# Reshaping a nanobody interface against a DUF2255 family protein

The target is a DUF2255 family protein from Bacteroidota, possibly a single domain of it.

Target sequence: MNPMKQQQFPADFIEYLRSYTLVGVKGGTARETFLNIWMVEVAGRVFARSWAKSNKSWFTAFLEEGAGQLQYGQRVLNVRGVQTHDAELNLLIDDAYKAKYTQEHNLPYVAGITQPEYHYYTMEFIFDGLPA

Starting nanobody: DVQLQASGGGSVQAGGSLRLSCVASQNISNINILGWYRQVPGSQRERVALIAGEKLKYAGSVEGRFTISRDNAKNSIYLQMNNLKPEDSAVYYCRALQTPSYWGQGTQVTVSS

A model of the two together, with the target as the first chain:
Amino acid sequence: MNPMKQQQFPADFIEYLRSYTLVGVKGGTARETFLNIWMVEVAGRVFARSWAKSNKSWFTAFLEEGAGQLQYGQRVLNVRGVQTHDAELNLLIDDAYKAKYTQEHNLPYVAGITQPEYHYYTMEFIFDGLPA
Amino acid sequence: DVQLQASGGGSVQAGGSLRLSCVASQNISNINILGWYRQVPGSQRERVALIAGEKLKYAGSVEGRFTISRDNAKNSIYLQMNNLKPEDSAVYYCRALQTPSYWGQGTQVTVSS
């Protein structure tokens, strides 16, 4: 796929991200169910960070498989996953987490997931069409 | 690959203005994060201005003096620089924040007192 011609995420998914705290994620073909995780958007681009630093996480599944799915409500999207290495983009992602997860009980986790060490565990999801 | 061609640099006296232009080789309508950066010898490249979707961000040192904009019909990104100061002297680079990122070749701005 030409990077300049990549499909944008559906508008209703971007609105969902702005309204709801959790999105289901499934990496590769081995998993049966979606794992609910935090997810943020930056200028229409979609990102998540993994808390799990193990070799058996949704993050490592995307690194190994390259593709997976996201779930919001009753809808499913096919996506590809690309690890984010850009320092400037990671700072924008930090800001997106801080802006989205503002409830008092979330603040310790926002402080944690925005530490520099979690920049390595950052995935960008790229829309890859609707399921057949 | 996107090639970015920056131009519009030059020498001006303090208080002057310059407009930098950056023309992309391909359509940039779907690129939502675009910016201008600058670098002086011996320092790392620093962000000057950024377009992130509908939001504009500026370095504190240039806020109120510089304006970033885009013209999708012309595949172009601009930096209007007003009230220039000697500390604004640098090579200015445009950037398309894709994965991977694409950079322009830079254009020199020199501000004399």
């Amino acid at each position: 796929m030409n990077p300049m011609k990549q499909q944008q995420f559906p508008a209703d998914f971007i609105e969902y991200l702005r309204s709801y705290t959790l999105v289901g994620v499934k990496g590769g073909t081995a998993r049966e169910t979606f794992l609910n995780i935090w997810m943020v958007e930056v200028a229409g681009r979609v990102f998540a960070r993994s808390w799990a630093k193990s070799n058996k996480s949704w993050f490592t599944a995307f690194l190994e498989e390259g593709a997976g799915q996201l779930q919001y409500g009753q809808r499913v999207l096919n996506v590809r996953g690309v690890q984010t290495h850009d320092a400037e983009l990671n700072l924008l992602i930090d800001d997106a987490y801080k802006a989205k997860y503002t409830q008092e009980h979330n603040l310790p986790y926002v402080a944690g997931i925005t530490q520099p060490e979690y920049h390595y565990y950052t995935m960008e999801f790229i829309f890859d069409g609707l399921p057949a | 690959d996107v090639q970015l061609q920056a131009s519009g640099g030059g020498s001006v006296q303090a208080g002057g203005s310059l407009r930098l232009s950056c023309v992309a080789s391909q359509n940039i309508s779907n690129i939502n994060i675009l910016g201008w950066y600058r670098q002086v010898p011996g320092s790392q490249r620093e962000r000057v201005a950024l377009i992130a979707g509908e939001k504009l961000k500026y370095a504190g040192s240039v806020e109120g003096r510089f304006t970033i904009s885009r013209d999708n019909a012309k595949n172009s990104i601009y930096l209007q620089m007003n009230n220039l100061k000697p500390e604004d002297s640098a090579v200015y680079y445009c950037r398309a924040l894709q994965t991977p990122s694409y950079w322009g070749q830079g254009t020199q701005v020199t501000v004399s007192s």

The site has a helical side, where the target's Leu89 and Leu92 lie among the acidic Glu88 and Asp95, with Asp86 in the preceding loop. Alongside are its strand residues Val42, Arg45, Glu124 and Ile126, a loop carrying Ala43, and its N-terminal segment. The nanobody, numbered sequentially rather than by an antibody scheme, meets this surface with all three CDR loops and some framework. Every structure and every effect on binding described here is computed, not measured.

## L50S

Replacing CDR2's Leu50 with serine gives a mutant that ranks far lower than the starting design. Leu50 rests against the target's Leu92, whereas with serine the nanobody cannot be placed reliably. A small hydroxyl side chain is probably a poor substitute for an aliphatic one beside this hydrophobic patch.

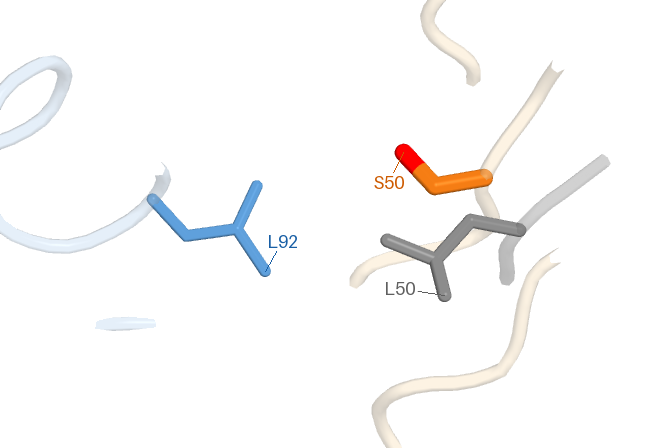
L50S beside target Leu92, with the old side chain in gray, the new one in orange and target residues in blue. Each close-up shows one of several predicted models, with close polar atoms joined by dashes; the text follows the consensus of the predictions, so the two can differ.

## L97W

Tryptophan at CDR3 position 97 also ranks far lower than the start. Leu97 hydrogen-bonds through its backbone to the target's Arg45 and lays its side chain on Leu89. The mutant yields no trustworthy complex to inspect, but the indole may be too large for the space beside the helix.

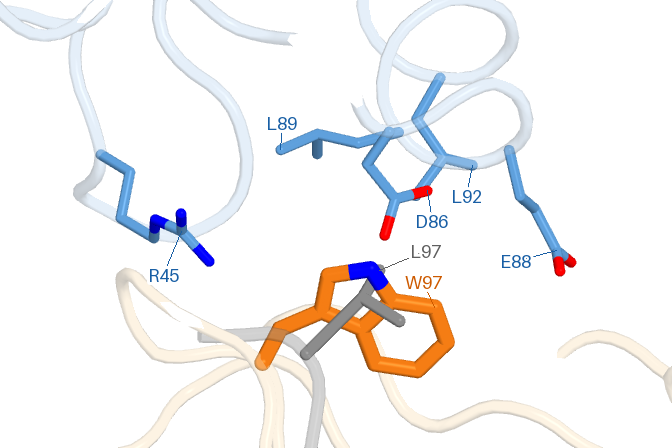
L97W among target Arg45, Asp86, Glu88, Leu89 and Leu92.

## T99R

T99R, further along CDR3, ranks higher and becomes the best design so far. Thr99 hydrogen-bonds to the target's Arg45 and Glu124. Arginine instead forms a salt bridge with Glu124, lies against that residue and Ile126, and hydrogen-bonds to Gln6. It also brings positive charge close to the target's Arg45, a cost that the new ion pair and packing apparently outweigh.

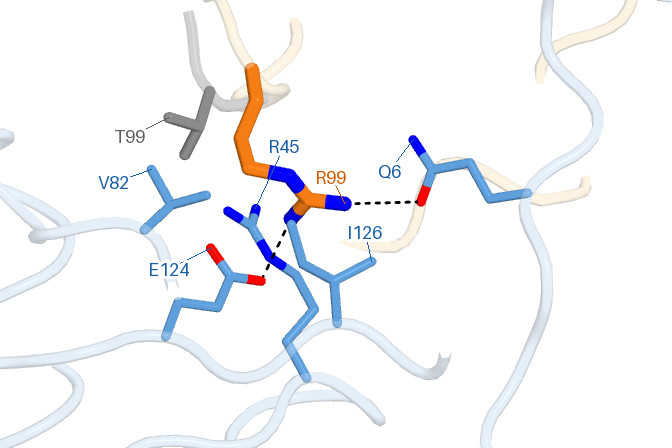
T99R with target Gln6, Arg45, Glu124 and Ile126.

## I33G

With glycine replacing CDR1's Ile33, the design ranks far lower than the T99R mutant. Isoleucine spans the target's Ala43 and Leu92, and without it no convincing binding mode is predicted. Glycine removes hydrophobic bulk and loosens the backbone, and either could be responsible.

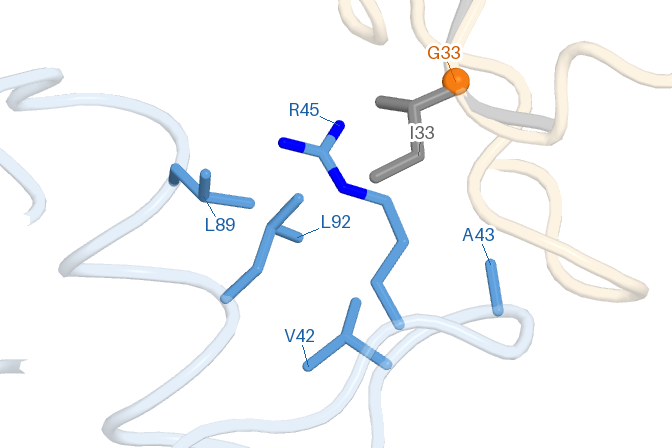
I33G laid onto the earlier design's pose, with target Val42, Ala43, Arg45, Leu89 and Leu92.

## L97S

Serine at position 97 ranks about level with the best design so far, so leucine stays. The backbone hydrogen bond to the target's Arg45 survives, serine adds another to the same residue, and the nanobody's Arg95 settles against target Glu88. This suggests that a large side chain is dispensable here while the backbone bond holds.

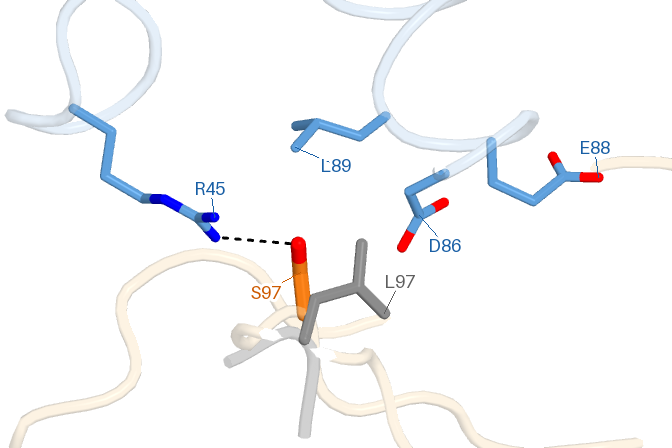
L97S with target Arg45, Asp86, Glu88 and Leu89.

## G53D

G53D, in CDR2, ranks lower and is dropped. Glycine only grazes the target's Ala43, while aspartate presses against it. Alanine's methyl group offers a carboxylate no partner, so the added contact may cost more in lost hydration than it returns.

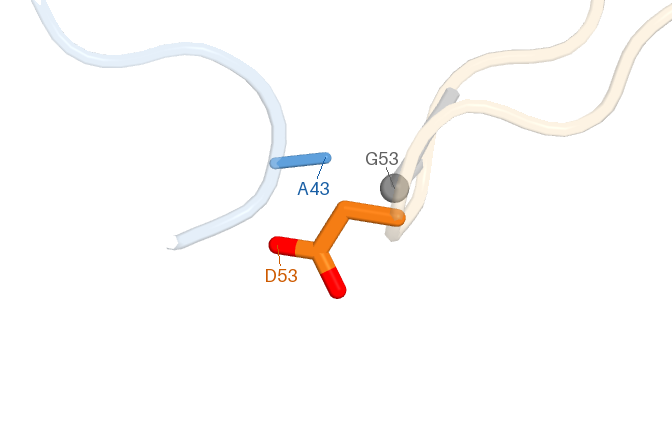
G53D next to target Ala43.

## I33M+L50Y

Methionine at CDR1 position 33 together with tyrosine at CDR2 position 50 ranks far lower. Both original residues touch the target's Leu92, and Ile33 also reaches its Ala43, but the mutant's placement is too uncertain to assign contacts. Crowding around Leu92 is plausible, though neither change can be blamed alone.

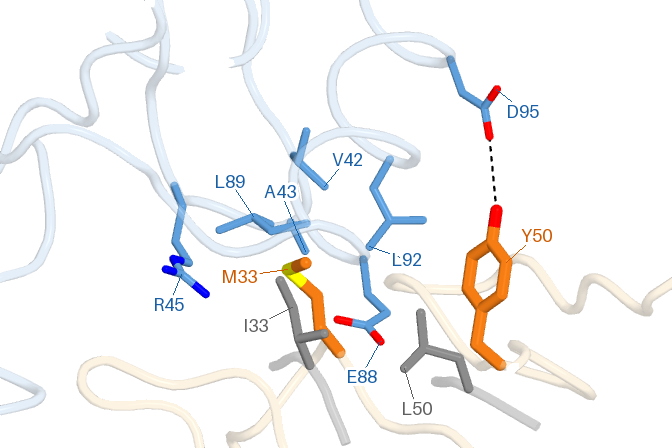
I33M+L50Y with target residues including Ala43, Glu88, Leu92 and Asp95.

## I33F+R99E

Pairing phenylalanine at position 33 with glutamate at 99 likewise ranks far lower. No dependable complex remains to replace Ile33's packing on the target's Ala43 and Leu92, or Arg99's salt bridge to target Glu124. Glutamate would face a like charge and the ring may not fit, but these effects cannot be separated.

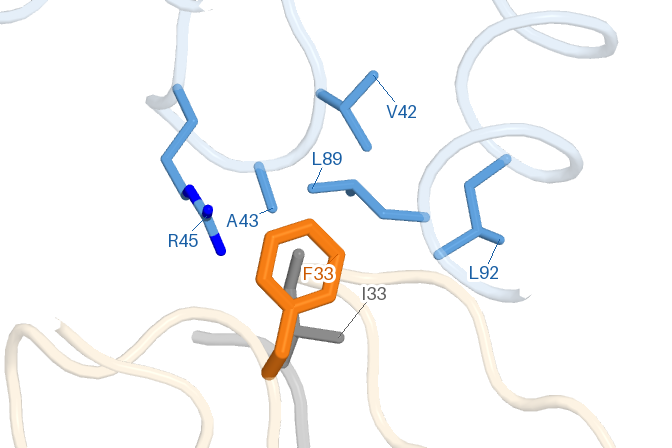
I33F with target Val42, Ala43, Arg45, Leu89 and Leu92.

## L97R

The mutant with arginine at position 97 ranks far lower. Leu97 holds the target's Arg45 through a backbone hydrogen bond, whereas the mutant has no well-defined placement. Despite the target's nearby acids, a long cation may be hard to accommodate so close to Arg45.

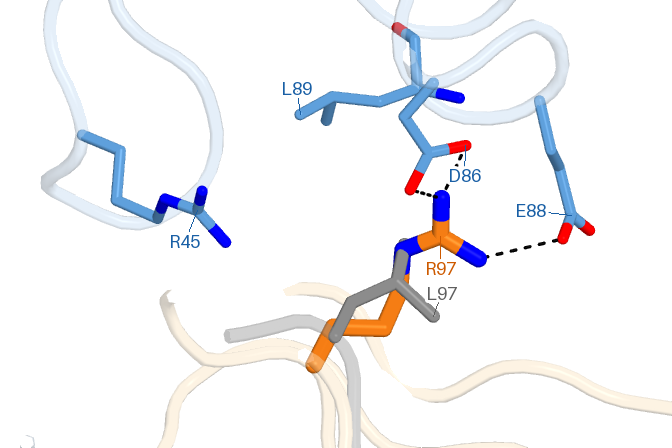
L97R among target Arg45, Asp86, Glu88 and Leu89.

## L50I

Exchanging the nanobody's Leu50 for isoleucine leaves the rank essentially unchanged, and the change is not kept. The contact with the target's Leu92 gives way to a faint touch on its Glu88. Set beside the serine result, this suggests that aliphatic bulk at position 50 matters more than that particular contact.

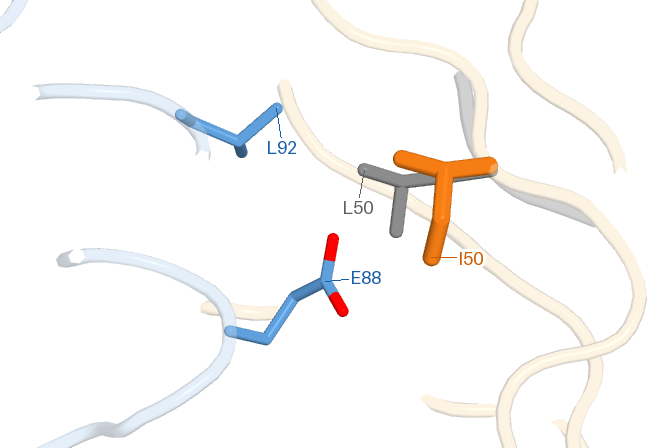
L50I with target Glu88 and Leu92.

## A52V

Valine at CDR2 position 52 ranks higher, and A52V joins T99R in the best design so far. Alanine hardly reaches the target's Ala43, while valine packs against its Leu92. Two extra methyl groups seem to fill spare room at the edge of the hydrophobic patch.

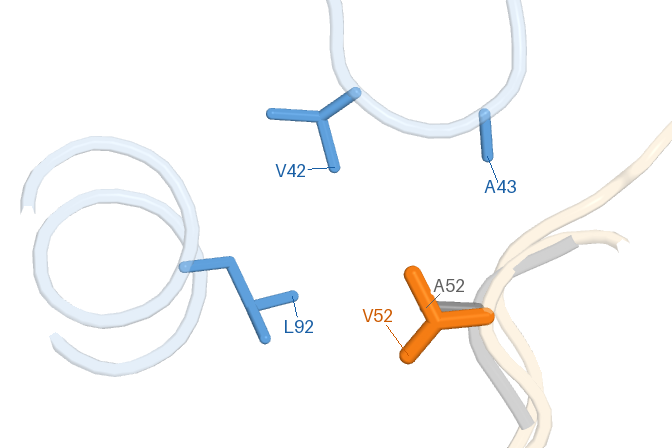
A52V with target Val42, Ala43 and Leu92.

## V52F

Enlarging that residue to phenylalanine ranks far lower, so valine stays. The ring keeps the contact with the target's Leu92 and adds Val42 and Ala43. However, the nanobody's Lys57 loses both its packing on Leu92 and its salt bridge to target Asp95. The ring appears to win its contacts at a neighbour's expense.

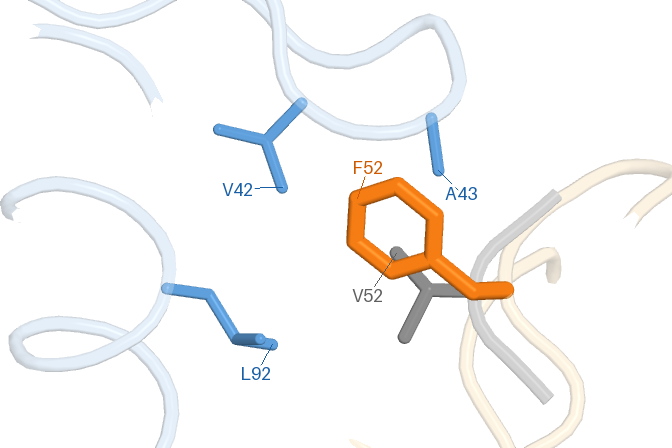
V52F with target Val42, Ala43 and Leu92.

## R99K

Lysine in place of CDR3's Arg99 ranks far lower. Arginine lies across the target's Glu124 and Ile126 and forms a salt bridge with the former, but the lysine mutant cannot be positioned with confidence. Charge alone is evidently insufficient, and the reach and flat, multiply hydrogen-bonding head of arginine may be what counts.

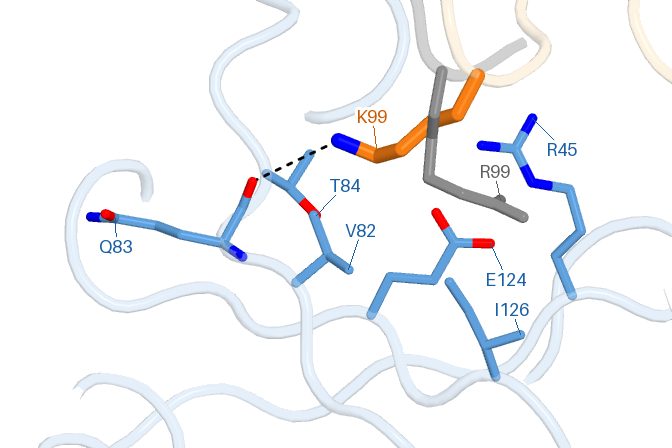
R99K with target residues including Arg45, Thr84, Glu124 and Ile126.

## R95K+Q98A

The CDR3 double change R95K+Q98A ranks higher, and both changes are carried forward. Arg95 forms a salt bridge with the target's Asp86, whereas lysine pairs with both Asp86 and Glu88 and rests against the latter. Residue 98 only brushes target Arg45, before and after.

The surrounding contacts shift too. The nanobody's Arg47 switches its salt bridge from target Glu88 to Asp95, and framework Trp103 meets Glu88. Its Ile33 trades target Leu92 for Val42, and its Val52 also leaves Leu92. Better pairing with the acids is an attractive explanation, although neither change is tested alone.

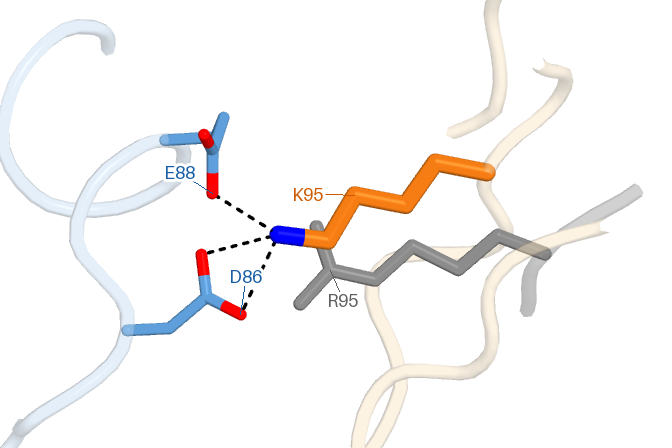
R95K with target Asp86 and Glu88.

## N32E

N32E, in CDR1, ranks about the same as the best design so far and is not retained. Asparagine at this stage scarcely touches the target's Ala43, while glutamate lies against its Arg45 without forming a salt bridge. The nanobody's Ile33 regains target Leu92 but loses Val42 and Ala43, so gains and losses may cancel.

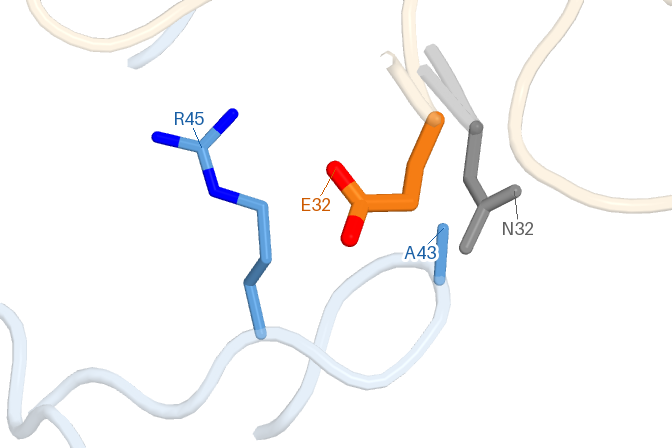
N32E with target Ala43 and Arg45.

## L97F

With phenylalanine at position 97 the design ranks higher, and this mutant becomes the best so far. Leucine by now contacts the target's Glu88 and Leu89. Phenylalanine keeps both, preserves the backbone hydrogen bond to Arg45, and extends to Leu92. A single ring seems to cover the helix well where an indole may be too much, though tryptophan was tried in an earlier design.

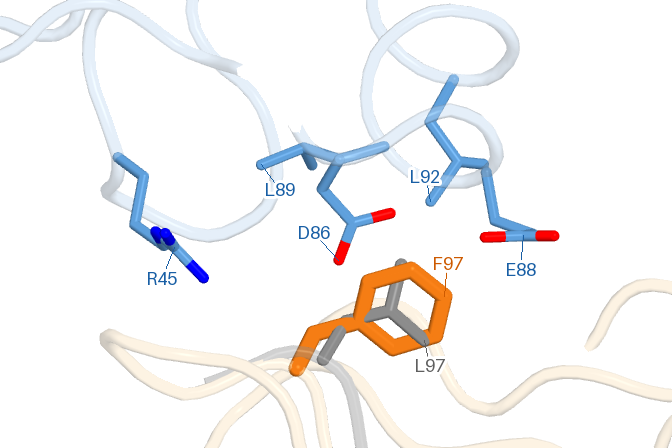
L97F among target Arg45, Asp86, Glu88, Leu89 and Leu92.

## I33P+G53A

Proline at CDR1 position 33 combined with alanine at CDR2 position 53 ranks lower. Isoleucine packs against the target's Val42 and Ala43, while proline merely skims Val42, Arg45 and Leu92. The nanobody's Ala53, Val52 and Asn32 all close in on Ala43, and Asn32 exchanges its hydrogen bond to that residue's backbone for one from its own backbone to target Arg45. These gains apparently fail to compensate, but either change could carry the cost.

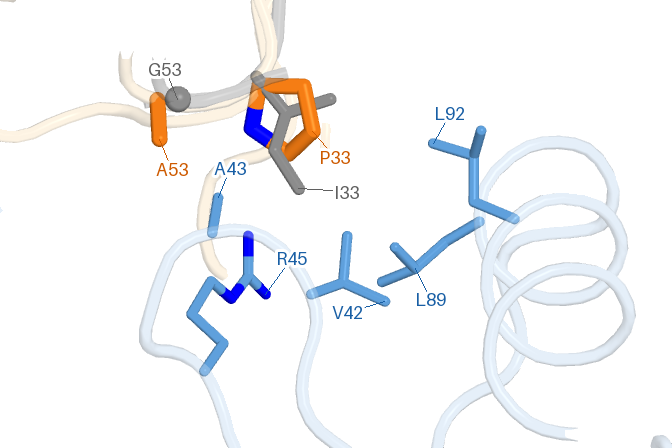
I33P+G53A with target Val42, Ala43, Arg45, Leu89 and Leu92.

## K95R+A98I

Restoring arginine at position 95 while putting isoleucine at 98 ranks far lower. Lysine forms salt bridges with the target's Asp86 and Glu88, whereas arginine keeps the first and only leans on Glu88. The nanobody's Ile98 reaches target Pro3, where alanine only grazed Arg45, and its Arg99 gains a hydrogen bond to target Gln6. The lost ion pair fits a preference for lysine, but the contacts alone do not explain so large a drop, and isoleucine may contribute.

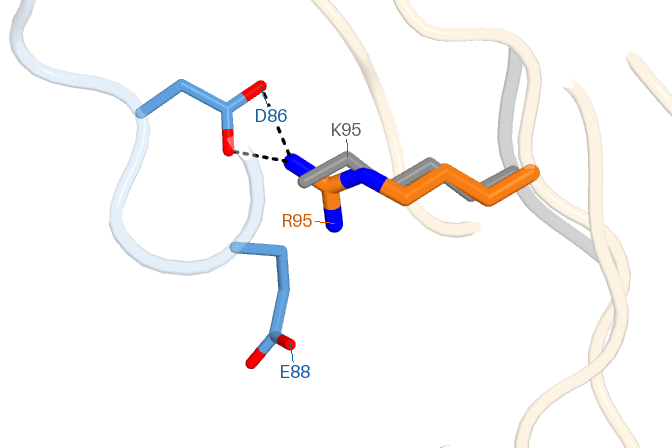
K95R with target Asp86 and Glu88.

## T99R+A52V+R95K+Q98A+L97F

The best design overall carries these five changes. It ranks far higher than the start, and its interface is predicted with confidence.

Final nanobody: DVQLQASGGGSVQAGGSLRLSCVASQNISNINILGWYRQVPGSQRERVALIVGEKLKYAGSVEGRFTISRDNAKNSIYLQMNNLKPEDSAVYYCKAFARPSYWGQGTQVTVSS

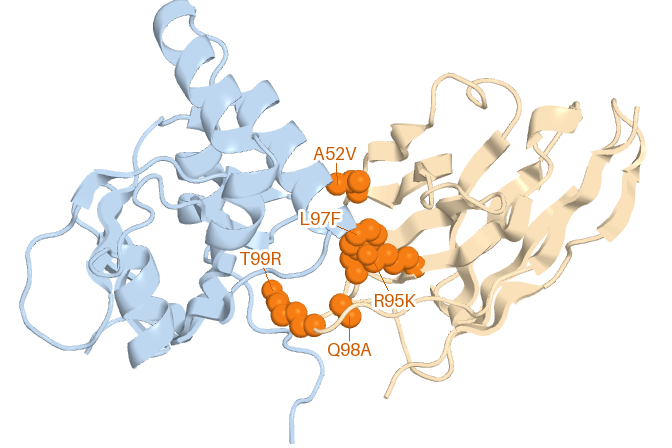
The final complex, with the target in pale blue, the nanobody in pale orange and side chains that differ from the start as orange spheres.

## What this target wants from a binder

The predictions favor a closely fitted hydrophobic centre. The nanobody's Phe97 covers the target's Leu89 and Leu92 while its backbone holds Arg45. Ile33 of the nanobody sits on target Val42 and Ala43, and every mutant replacing it ranks lower, though only glycine is tried alone. Position 50 suits leucine or isoleucine. Position 52 does best with valine, even though its contact with target Leu92 does not persist.

Around that centre, the predictions favor particular cations opposite the target's acids. Position 99 calls for arginine against target Glu124 and Ile126. Lysine at 95, accompanied by alanine at 98, engages both target Asp86 and Glu88, while the nanobody's Arg47 and Lys57 share target Asp95.

The changes to avoid in the nanobody are glycine at 33, serine at 50, phenylalanine at 52, aspartate at 53, tryptophan or arginine at 97, and lysine at 99. Extra contacts alone do not improve predicted binding: a side chain appears to need the size and chemistry that suit its patch of the target and leave room for its neighbours.